Biochemist: The target is a glutaredoxin from flowering plants (Mesangiospermae): MGSFLSSTKKIKQGKDMAIEKTKKLSTAAPVVVFSKTYCGYSKRVKQLLTQLGASFKVVELDEQTDIQGALAEWTSQSTVPNVFIGGKHIGGCDTVMDKHQRGVLLPLLTDAGALANSSA

The starting design is an 85-residue minibinder: SEEASEDARRIMRLLIQLANIALRFLNEPVSPEEIRRMKETVDRMAREVRERAARRDDPNLRKFAEAFLELYREFDRAVREKLAQ

Structure prediction before any mutation:
């Protein structure tokens, strides 16, 4: 019974640790894109951010099931790309593209400090 | 693949659900009838885990399936011991 209780507690602690790790990752850069290497929608978001000259970090989730689960629970979005700007959850590919089309993506990137390289 | 990712996430969620059931079993008074219902639920979960893990030869799926089945064996033993009293 002791090892059974210990094993059970470890699994629940692992879930909580994954959520905290995911929150830290989401603020690790001005833009953070949770992605999968084989996802075309993730590629489109990365290409747009590159085209705009944004500074962004990619976290590939291909075999990181704990982070995938944490994102789904925390953000209510189970899909990639899963995009954070300035530590705020923005959404997926459709949301990012819509914000760009409406002219509000660049202000978000500026406010997060992702576009500081225009003078450099 | 996305199918492998979905299977792994489902198995991980089932593992967490099993841990929740196990903690209730260990920490709360439960009747023999409730224990039998818990066992039926966990047995269904184990069948699903085995089915999803068998769909493909994927190390990530094996990892989570093995973790589930290890805890499942401990729970099953604990249930048998308690119902024998």
């Amino acid at each position: 019974m002791g090892s059974f209780l210990s094993s059970t507690k470890k699994i629940k602690q692992g879930k909580d640790m994954a959520i905290e790790k995911t929150k830290k990752l989401s603020t690790a850069a001005p833009v953070v894109v949770f992605s999968k290497t084989y996802c075309g929608y993730s590629k489109r978001v990365k290409q747009l951010l590159t085209q705009l000259g944004a500074s962004f970090k990619v976290v590939e989730l291909d075999e990181q099931t704990d982070i995938q689960g944490a994102l789904a629970e925390w953000t209510s979005q189970s899909t990639v790309p899963n995009v954070f700007i300035g530590g705020k959850h923005i959404g997926g590919c459709d949301t990012v593209m819509d914000k760009h089309q409406r002219g509000v993506l660049l202000p978000l990137l500026t406010d997060a400090g992702a576009l500081a390289n225009s003078s450099a | 693949s996305e199918e492998a990712s979905e299977d792994a996430r489902r198995i991980m969620r089932l593992l967490i659900q099993l841990a929740n059931i196990a903690l209730r079993f260990l920490n709360e008074p439960v009747s023999p009838e409730e224990i039998r219902r818990m066992k039926e639920t966990v047995d269904r979960m184990a069948r699903e885990v085995r089915e999803r893990a068998a769909r493909r030869d994927d190390p990530n799926l094996r990892k989570f399936a093995e973790a589930f089945l290890e805890l499942y064996r401990e729970f099953d033993r604990a249930v048998r011991e308690k119902l024998a009293q």

Where do they meet?

Structural biologist: The binder's first and third helices cover a helical stretch of the target that includes Phe4, Thr8, Ile11, Lys12 and Lys15. They also reach target Thr65, Asp66 and Gln68, while the start of helix 1 meets target loop residues Lys36 and Tyr38. These structures, and the effect of every change, are computed predictions rather than measurements.

Biochemist: What does p.Met12Tyr do?

Structural biologist: Met12, in binder helix 1, rests against target Thr65 and Asp66. The mutant is a far better predicted binder and becomes the template, the design on which further changes are made. Tyrosine keeps both contacts and adds target Gly69, while binder Ser5 gains hydrogen bonds to target Lys36 and Gln68. The broad ring probably fills space left open by glycine's lack of a side chain.

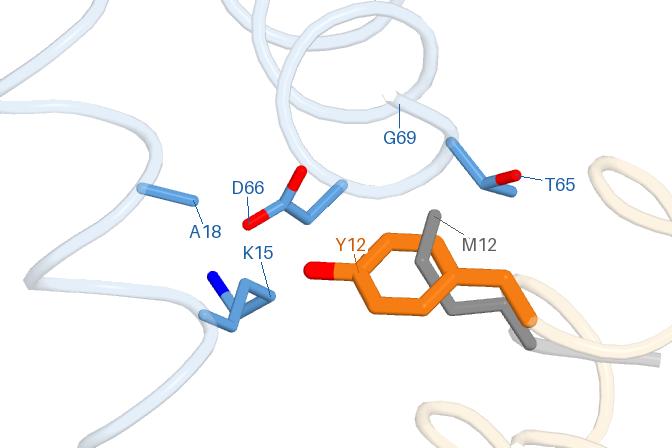
The p.Met12Tyr site, with the old side chain in gray, the new one in orange, and target residues including Thr65, Asp66 and Gly69 in blue. The close-ups each come from a single predicted structure, whose polar contacts are dashed; only those that persist from model to model count as bonds in the text.

Biochemist: And p.Glu3Ala, near the start of that helix?

Structural biologist: Binder Glu3 has no consistent partner on the target. The change is predicted to be harmless but no help, so the template stays. Alanine finds no partner either, which suggests the position contributes little to the interface.

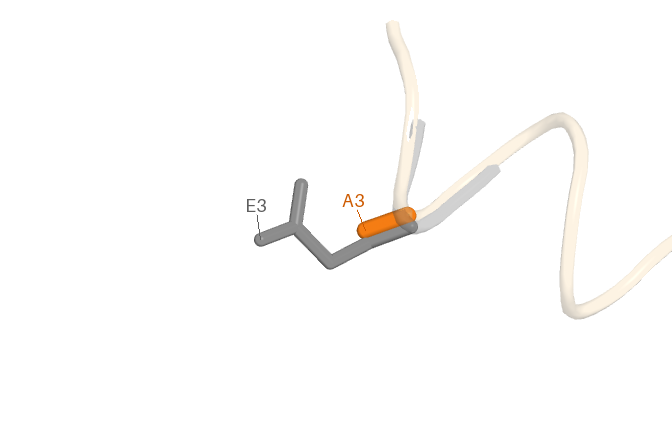
The p.Glu3Ala site, with no target residue near enough to be drawn.

Biochemist: How about p.Ile16Trp?

Structural biologist: Ile16, in helix 1, lies against target Lys15. This mutant scores far below the template. Tryptophan reaches target Ala18, Gly69 and Ala70 as well as Lys15, but binder Tyr12 loses target Gly69 and binder Ala19 loses target Lys12. The bulky ring may compete with Tyr12 for space and unsettle the helix.

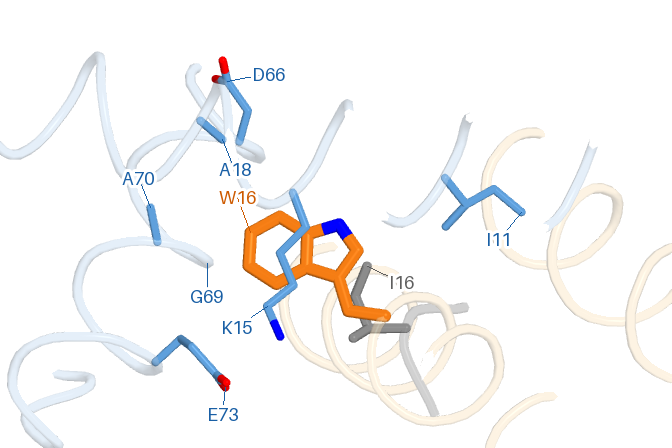
A view of p.Ile16Trp with target Lys15, Ala18, Gly69 and Ala70.

Biochemist: What happens with p.Phe75Arg in helix 3?

Structural biologist: Binder Phe75 is one of several residues surrounding target Phe4. The mutant is expected to be a much weaker binder. It cannot be placed reliably on the target, so its contacts are unknown, but a charge would plausibly be costly in this nonpolar cluster.

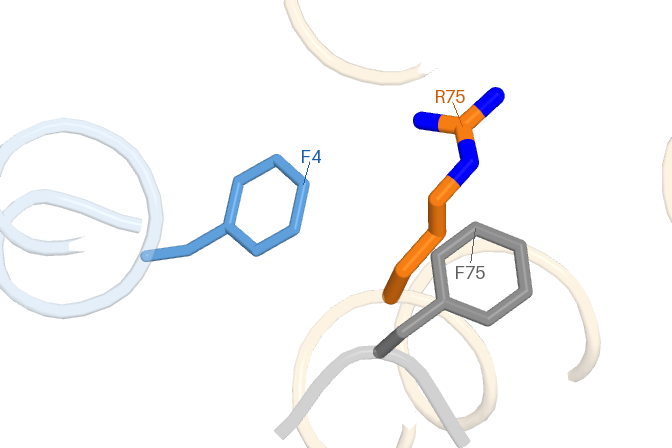
The p.Phe75Arg change beside target Phe4.

Biochemist: And p.Asn20Asp?

Structural biologist: Asn20, in helix 1, hydrogen-bonds to target Lys12. The change is predicted to be helpful, and Asp20 joins Tyr12 in the template. Aspartate lies against that lysine and forms a salt bridge with it. The likely advantage is a complementary charge in a side chain of almost the same shape.

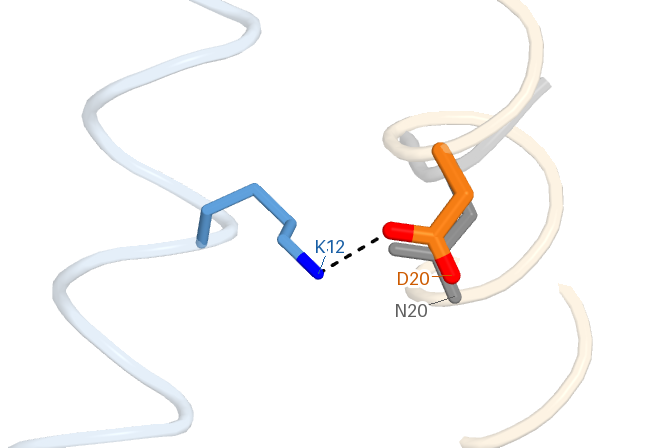
A close-up of p.Asn20Asp with target Lys12.

Biochemist: What about p.Phe64Met?

Structural biologist: Phe64, in helix 3, covers target Thr65. The mutant scores about level with the template, which keeps phenylalanine. Methionine covers the same threonine, so a flexible nonpolar side chain seems able to stand in for the ring.

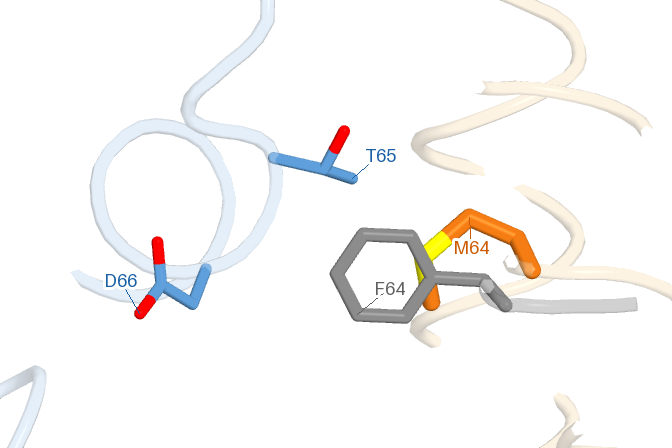
The p.Phe64Met site with target Thr65 and Asp66.

Biochemist: How does p.Leu71Trp fare?

Structural biologist: Leu71, also in helix 3, touches target Phe4 and Ile11. With tryptophan there, the design is a far poorer predicted binder. No dependable arrangement of the complex emerges, so I can only infer that the rigid double ring is too large for the space leucine occupies.

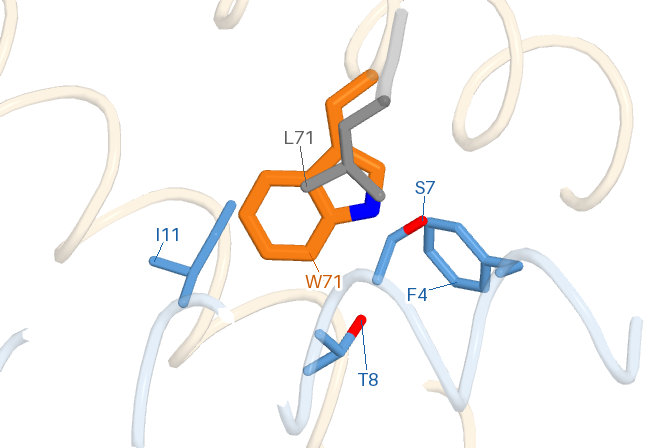
A view of p.Leu71Trp among target Phe4, Ser7, Thr8 and Ile11.

Biochemist: And p.Asn60Arg?

Structural biologist: Asn60, early in helix 3, makes a hydrogen bond to target Thr65. The mutant scores below the template. Arginine instead bonds to the backbone of target Asp62 and lies along Glu63, while binder Glu2 loses its links to target Lys36 and Tyr38. Acidic neighbours might seem to suit arginine, but they apparently do not make up for leaving Thr65.

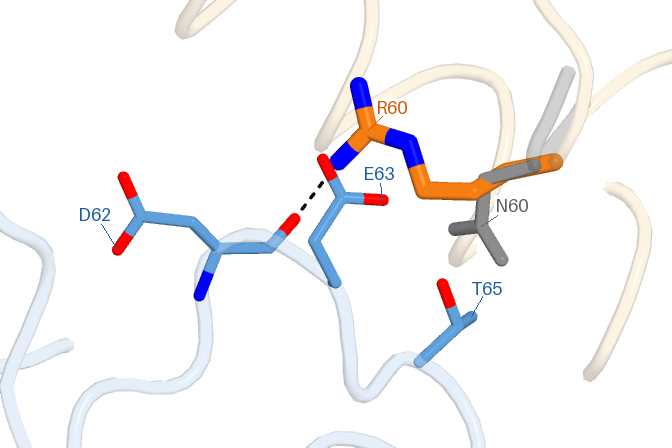
The p.Asn60Arg change with target Asp62, Glu63 and Thr65.

Biochemist: Back at binder position 71, what does p.Leu71Ala do?

Structural biologist: It shortens the leucine that spans target Phe4 and Ile11, and is predicted to be harmful. Alanine only grazes target Ser7 and Ile11, and binder Asp20 fits less closely against target Lys12. Taken with the tryptophan mutant, this suggests a space sized for a medium nonpolar side chain, which alanine underfills.

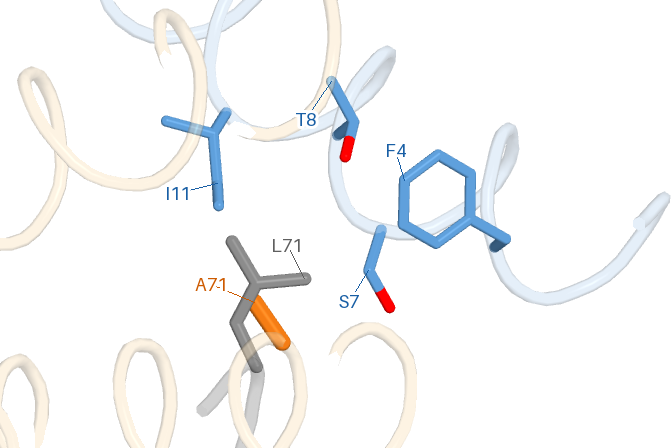
The p.Leu71Ala site with target Phe4, Ser7, Thr8 and Ile11.

Biochemist: What about p.Ser1Thr, at the binder's very beginning?

Structural biologist: Ser1 uses its backbone to hydrogen-bond to target Tyr38. Predicted binding is essentially unchanged, and serine stays. Threonine makes only glancing contact with Tyr38, so that terminal bond probably counts for little.

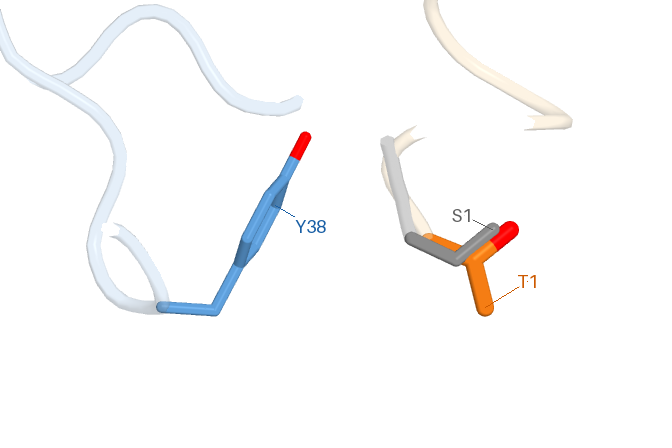
A close-up of p.Ser1Thr beside target Tyr38.

Biochemist: And p.Glu81Pro, toward the other end?

Structural biologist: Glu81, late in helix 3, just brushes target Met1. The change is predicted to be neutral and is not kept. Proline has no lasting contact with the target. It usually disrupts helices, but any distortion this near the end may spare the interface.

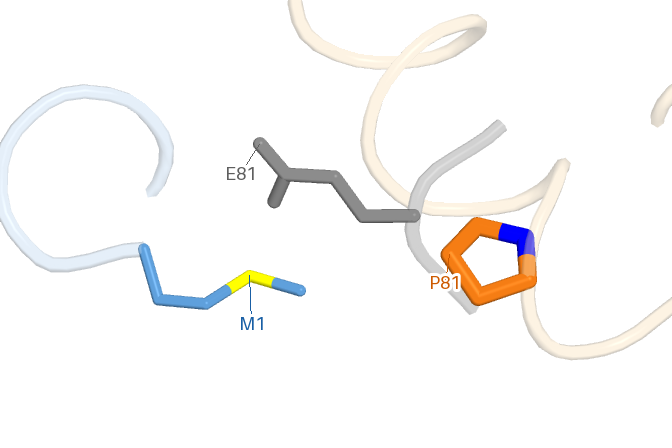
The p.Glu81Pro site with target Met1.

Biochemist: How does p.Asn27Glu compare?

Structural biologist: Asn27, in helix 1, is only just within reach of target Leu5. The mutant scores much like the template, which stays as it is. Glutamate skims target Leu5 and Lys9, and binder Leu23 shifts from target Lys12 to Lys9. No salt bridge appears, so merely being near an opposite charge seems insufficient.

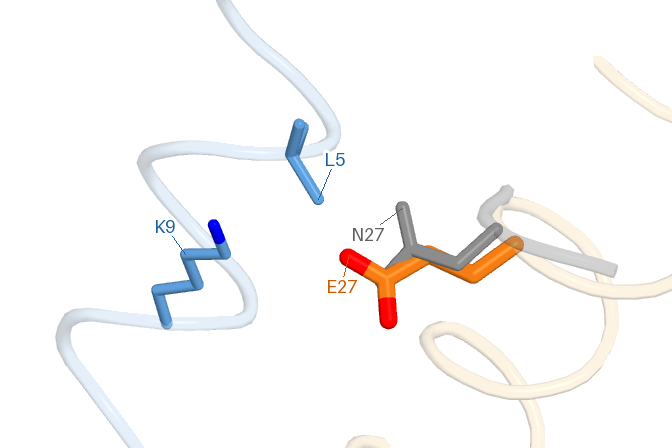
A view of p.Asn27Glu with target Leu5 and Lys9.

Biochemist: What does p.Phe64Asn do?

Structural biologist: It replaces the binder ring over target Thr65 with a small polar group. This mutant is expected to be a weaker binder. Asparagine hydrogen-bonds to Thr65, but binder Asn60 loses its own bond to that residue, and binder Tyr12 comes away from target Gly69. Since methionine is tolerated, nonpolar bulk appears more useful here than a hydrogen bond.

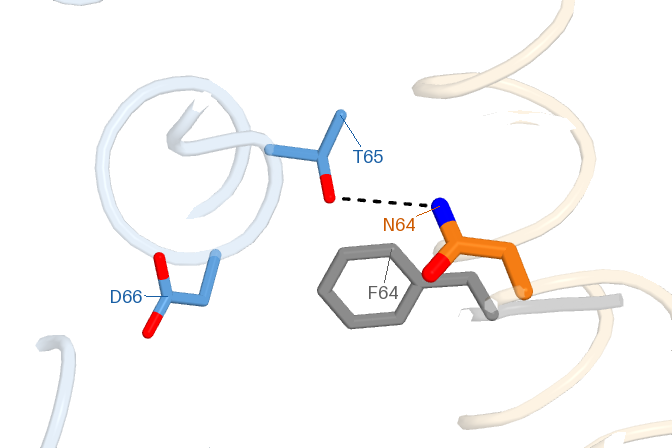
The p.Phe64Asn change beside target Thr65 and Asp66.

Biochemist: And p.Asn60Glu?

Structural biologist: This again replaces the binder asparagine bonded to target Thr65. The mutant scores on a par with the template, so Asn60 remains. Glutamate touches target Glu63 and bonds to both the side chain and backbone of Thr65. Asparagine and glutamate both hold that threonine while arginine does not, suggesting the bond matters more than matching the nearby charge.

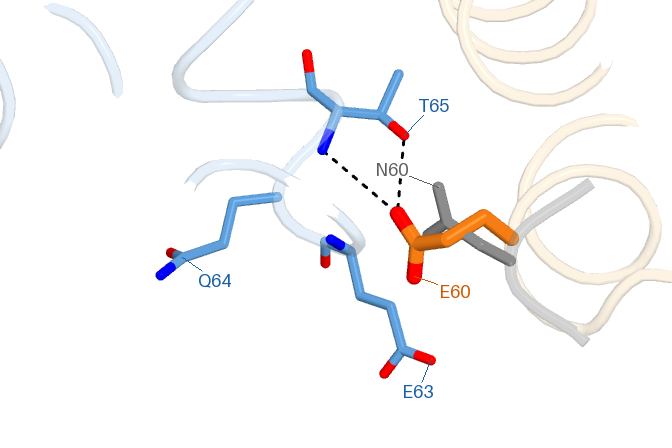
The p.Asn60Glu site with target Glu63, Gln64 and Thr65.

Biochemist: What happens with p.Ser5Ala?

Structural biologist: In this template Ser5, in helix 1, hydrogen-bonds to target Lys36 and Gln68. The mutant is a poorer predicted binder. Alanine makes no persistent contact, and bonds from binder Glu2 to target Tyr38 and binder Glu74 to target Ser7 also disappear. Serine's hydroxyl probably helps anchor this end of the helix.

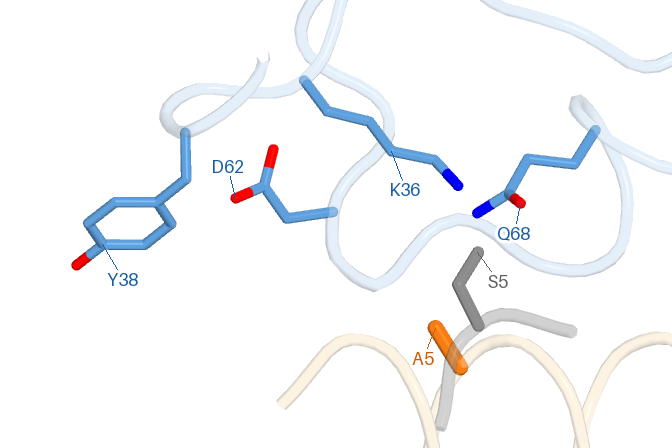
A close-up of p.Ser5Ala with target Lys36, Tyr38, Asp62 and Gln68.

Biochemist: How about p.Arg9Phe?

Structural biologist: Arg9, one turn along helix 1, leans on target Gln68. The mutant is expected to be a much stronger binder and becomes the template. Phenylalanine keeps Gln68 and adds target Ser78. Binder Ser5 trades its bond to Gln68 for contacts with target Tyr38 and Asp62, while binder Glu2 loses its salt bridge and hydrogen bond, so those seem dispensable. The ring may fit this surface better, and removing a positive charge that lies near target Lys36 in the starting design could also help.

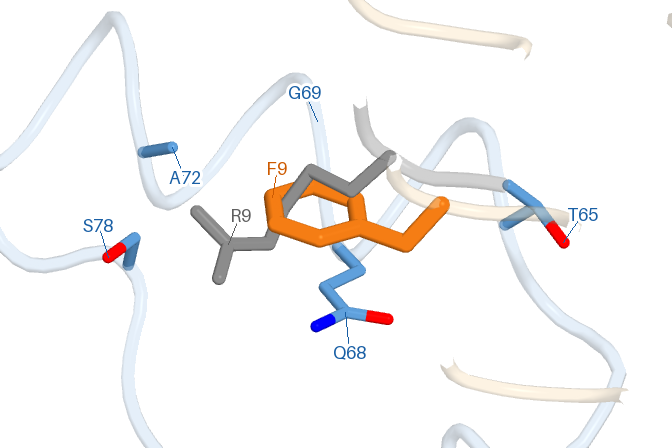
The p.Arg9Phe site with target Thr65, Gln68, Gly69, Ala72 and Ser78.

Biochemist: With Phe9 in the binder, what does p.Ser5Ala do?

Structural biologist: Binder Ser5 now nestles against target Tyr38 and Asp62, hydrogen-bonding to Lys36 and the Asp62 backbone. The mutant scores below this template too. Alanine keeps only faint contact with Tyr38 and Asp62, and binder Phe9 exchanges target Ser78 for Thr65. The hydroxyl appears useful in both settings, and here it may also help position the ring.

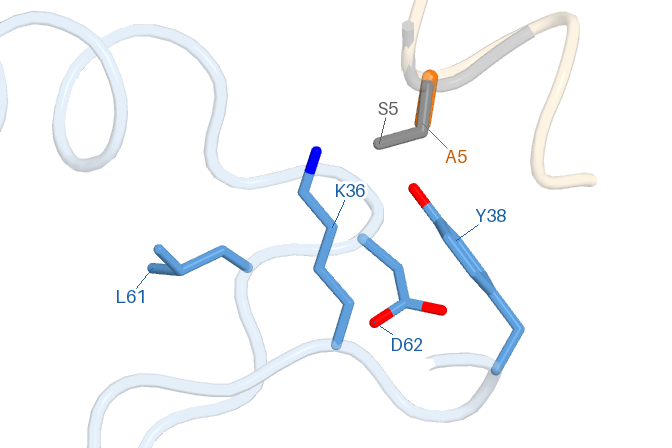
A view of p.Ser5Ala with target Lys36, Tyr38, Leu61 and Asp62.

Biochemist: Which design comes out best overall?

Structural biologist: The one carrying p.Met12Tyr, p.Asn20Asp and p.Arg9Phe, a far better predicted binder than the starting design. Its complex is modelled with confidence, and its sequence is: SEEASEDAFRIYRLLIQLADIALRFLNEPVSPEEIRRMKETVDRMAREVRERAARRDDPNLRKFAEAFLELYREFDRAVREKLAQ

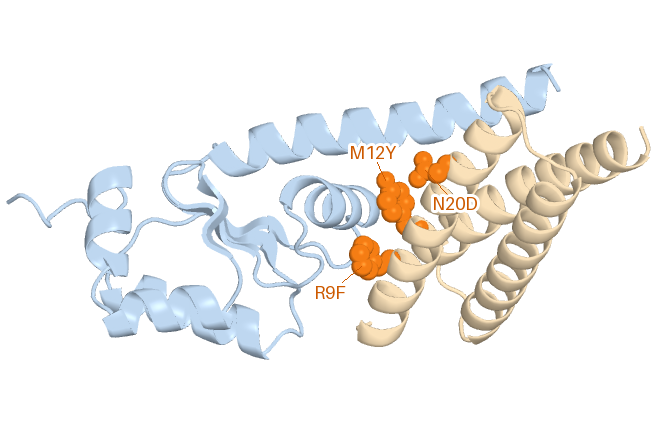
The whole final complex, with the target in pale blue, the binder in pale orange and the side chains that differ from the start as orange spheres.

Biochemist: So what does this target want from a binder?

Structural biologist: Along binder helix 1, the predictions favor aromatic rings at positions 9 and 12, with phenylalanine against target Gln68 and Ser78 and tyrosine across Thr65, Asp66 and Gly69. They also favor serine's small hydroxyl at 5, facing target Lys36 and Asp62, and a negative charge at 20 to pair with target Lys12.

In helix 3, they favor nonpolar cover for target Phe4 and Ile11, which binder Leu71 and Phe75 help supply. Target Thr65 seems best served by a hydrogen-bonding asparagine or glutamate at binder position 60 alongside a nonpolar phenylalanine or methionine at 64.

The things to avoid in the binder are tryptophan at 16 or 71, alanine at 5 or 71, arginine at 60 or 75, and asparagine at 64. The changes at the margins, at positions 1, 3, 27 and 81, make little difference to predicted binding.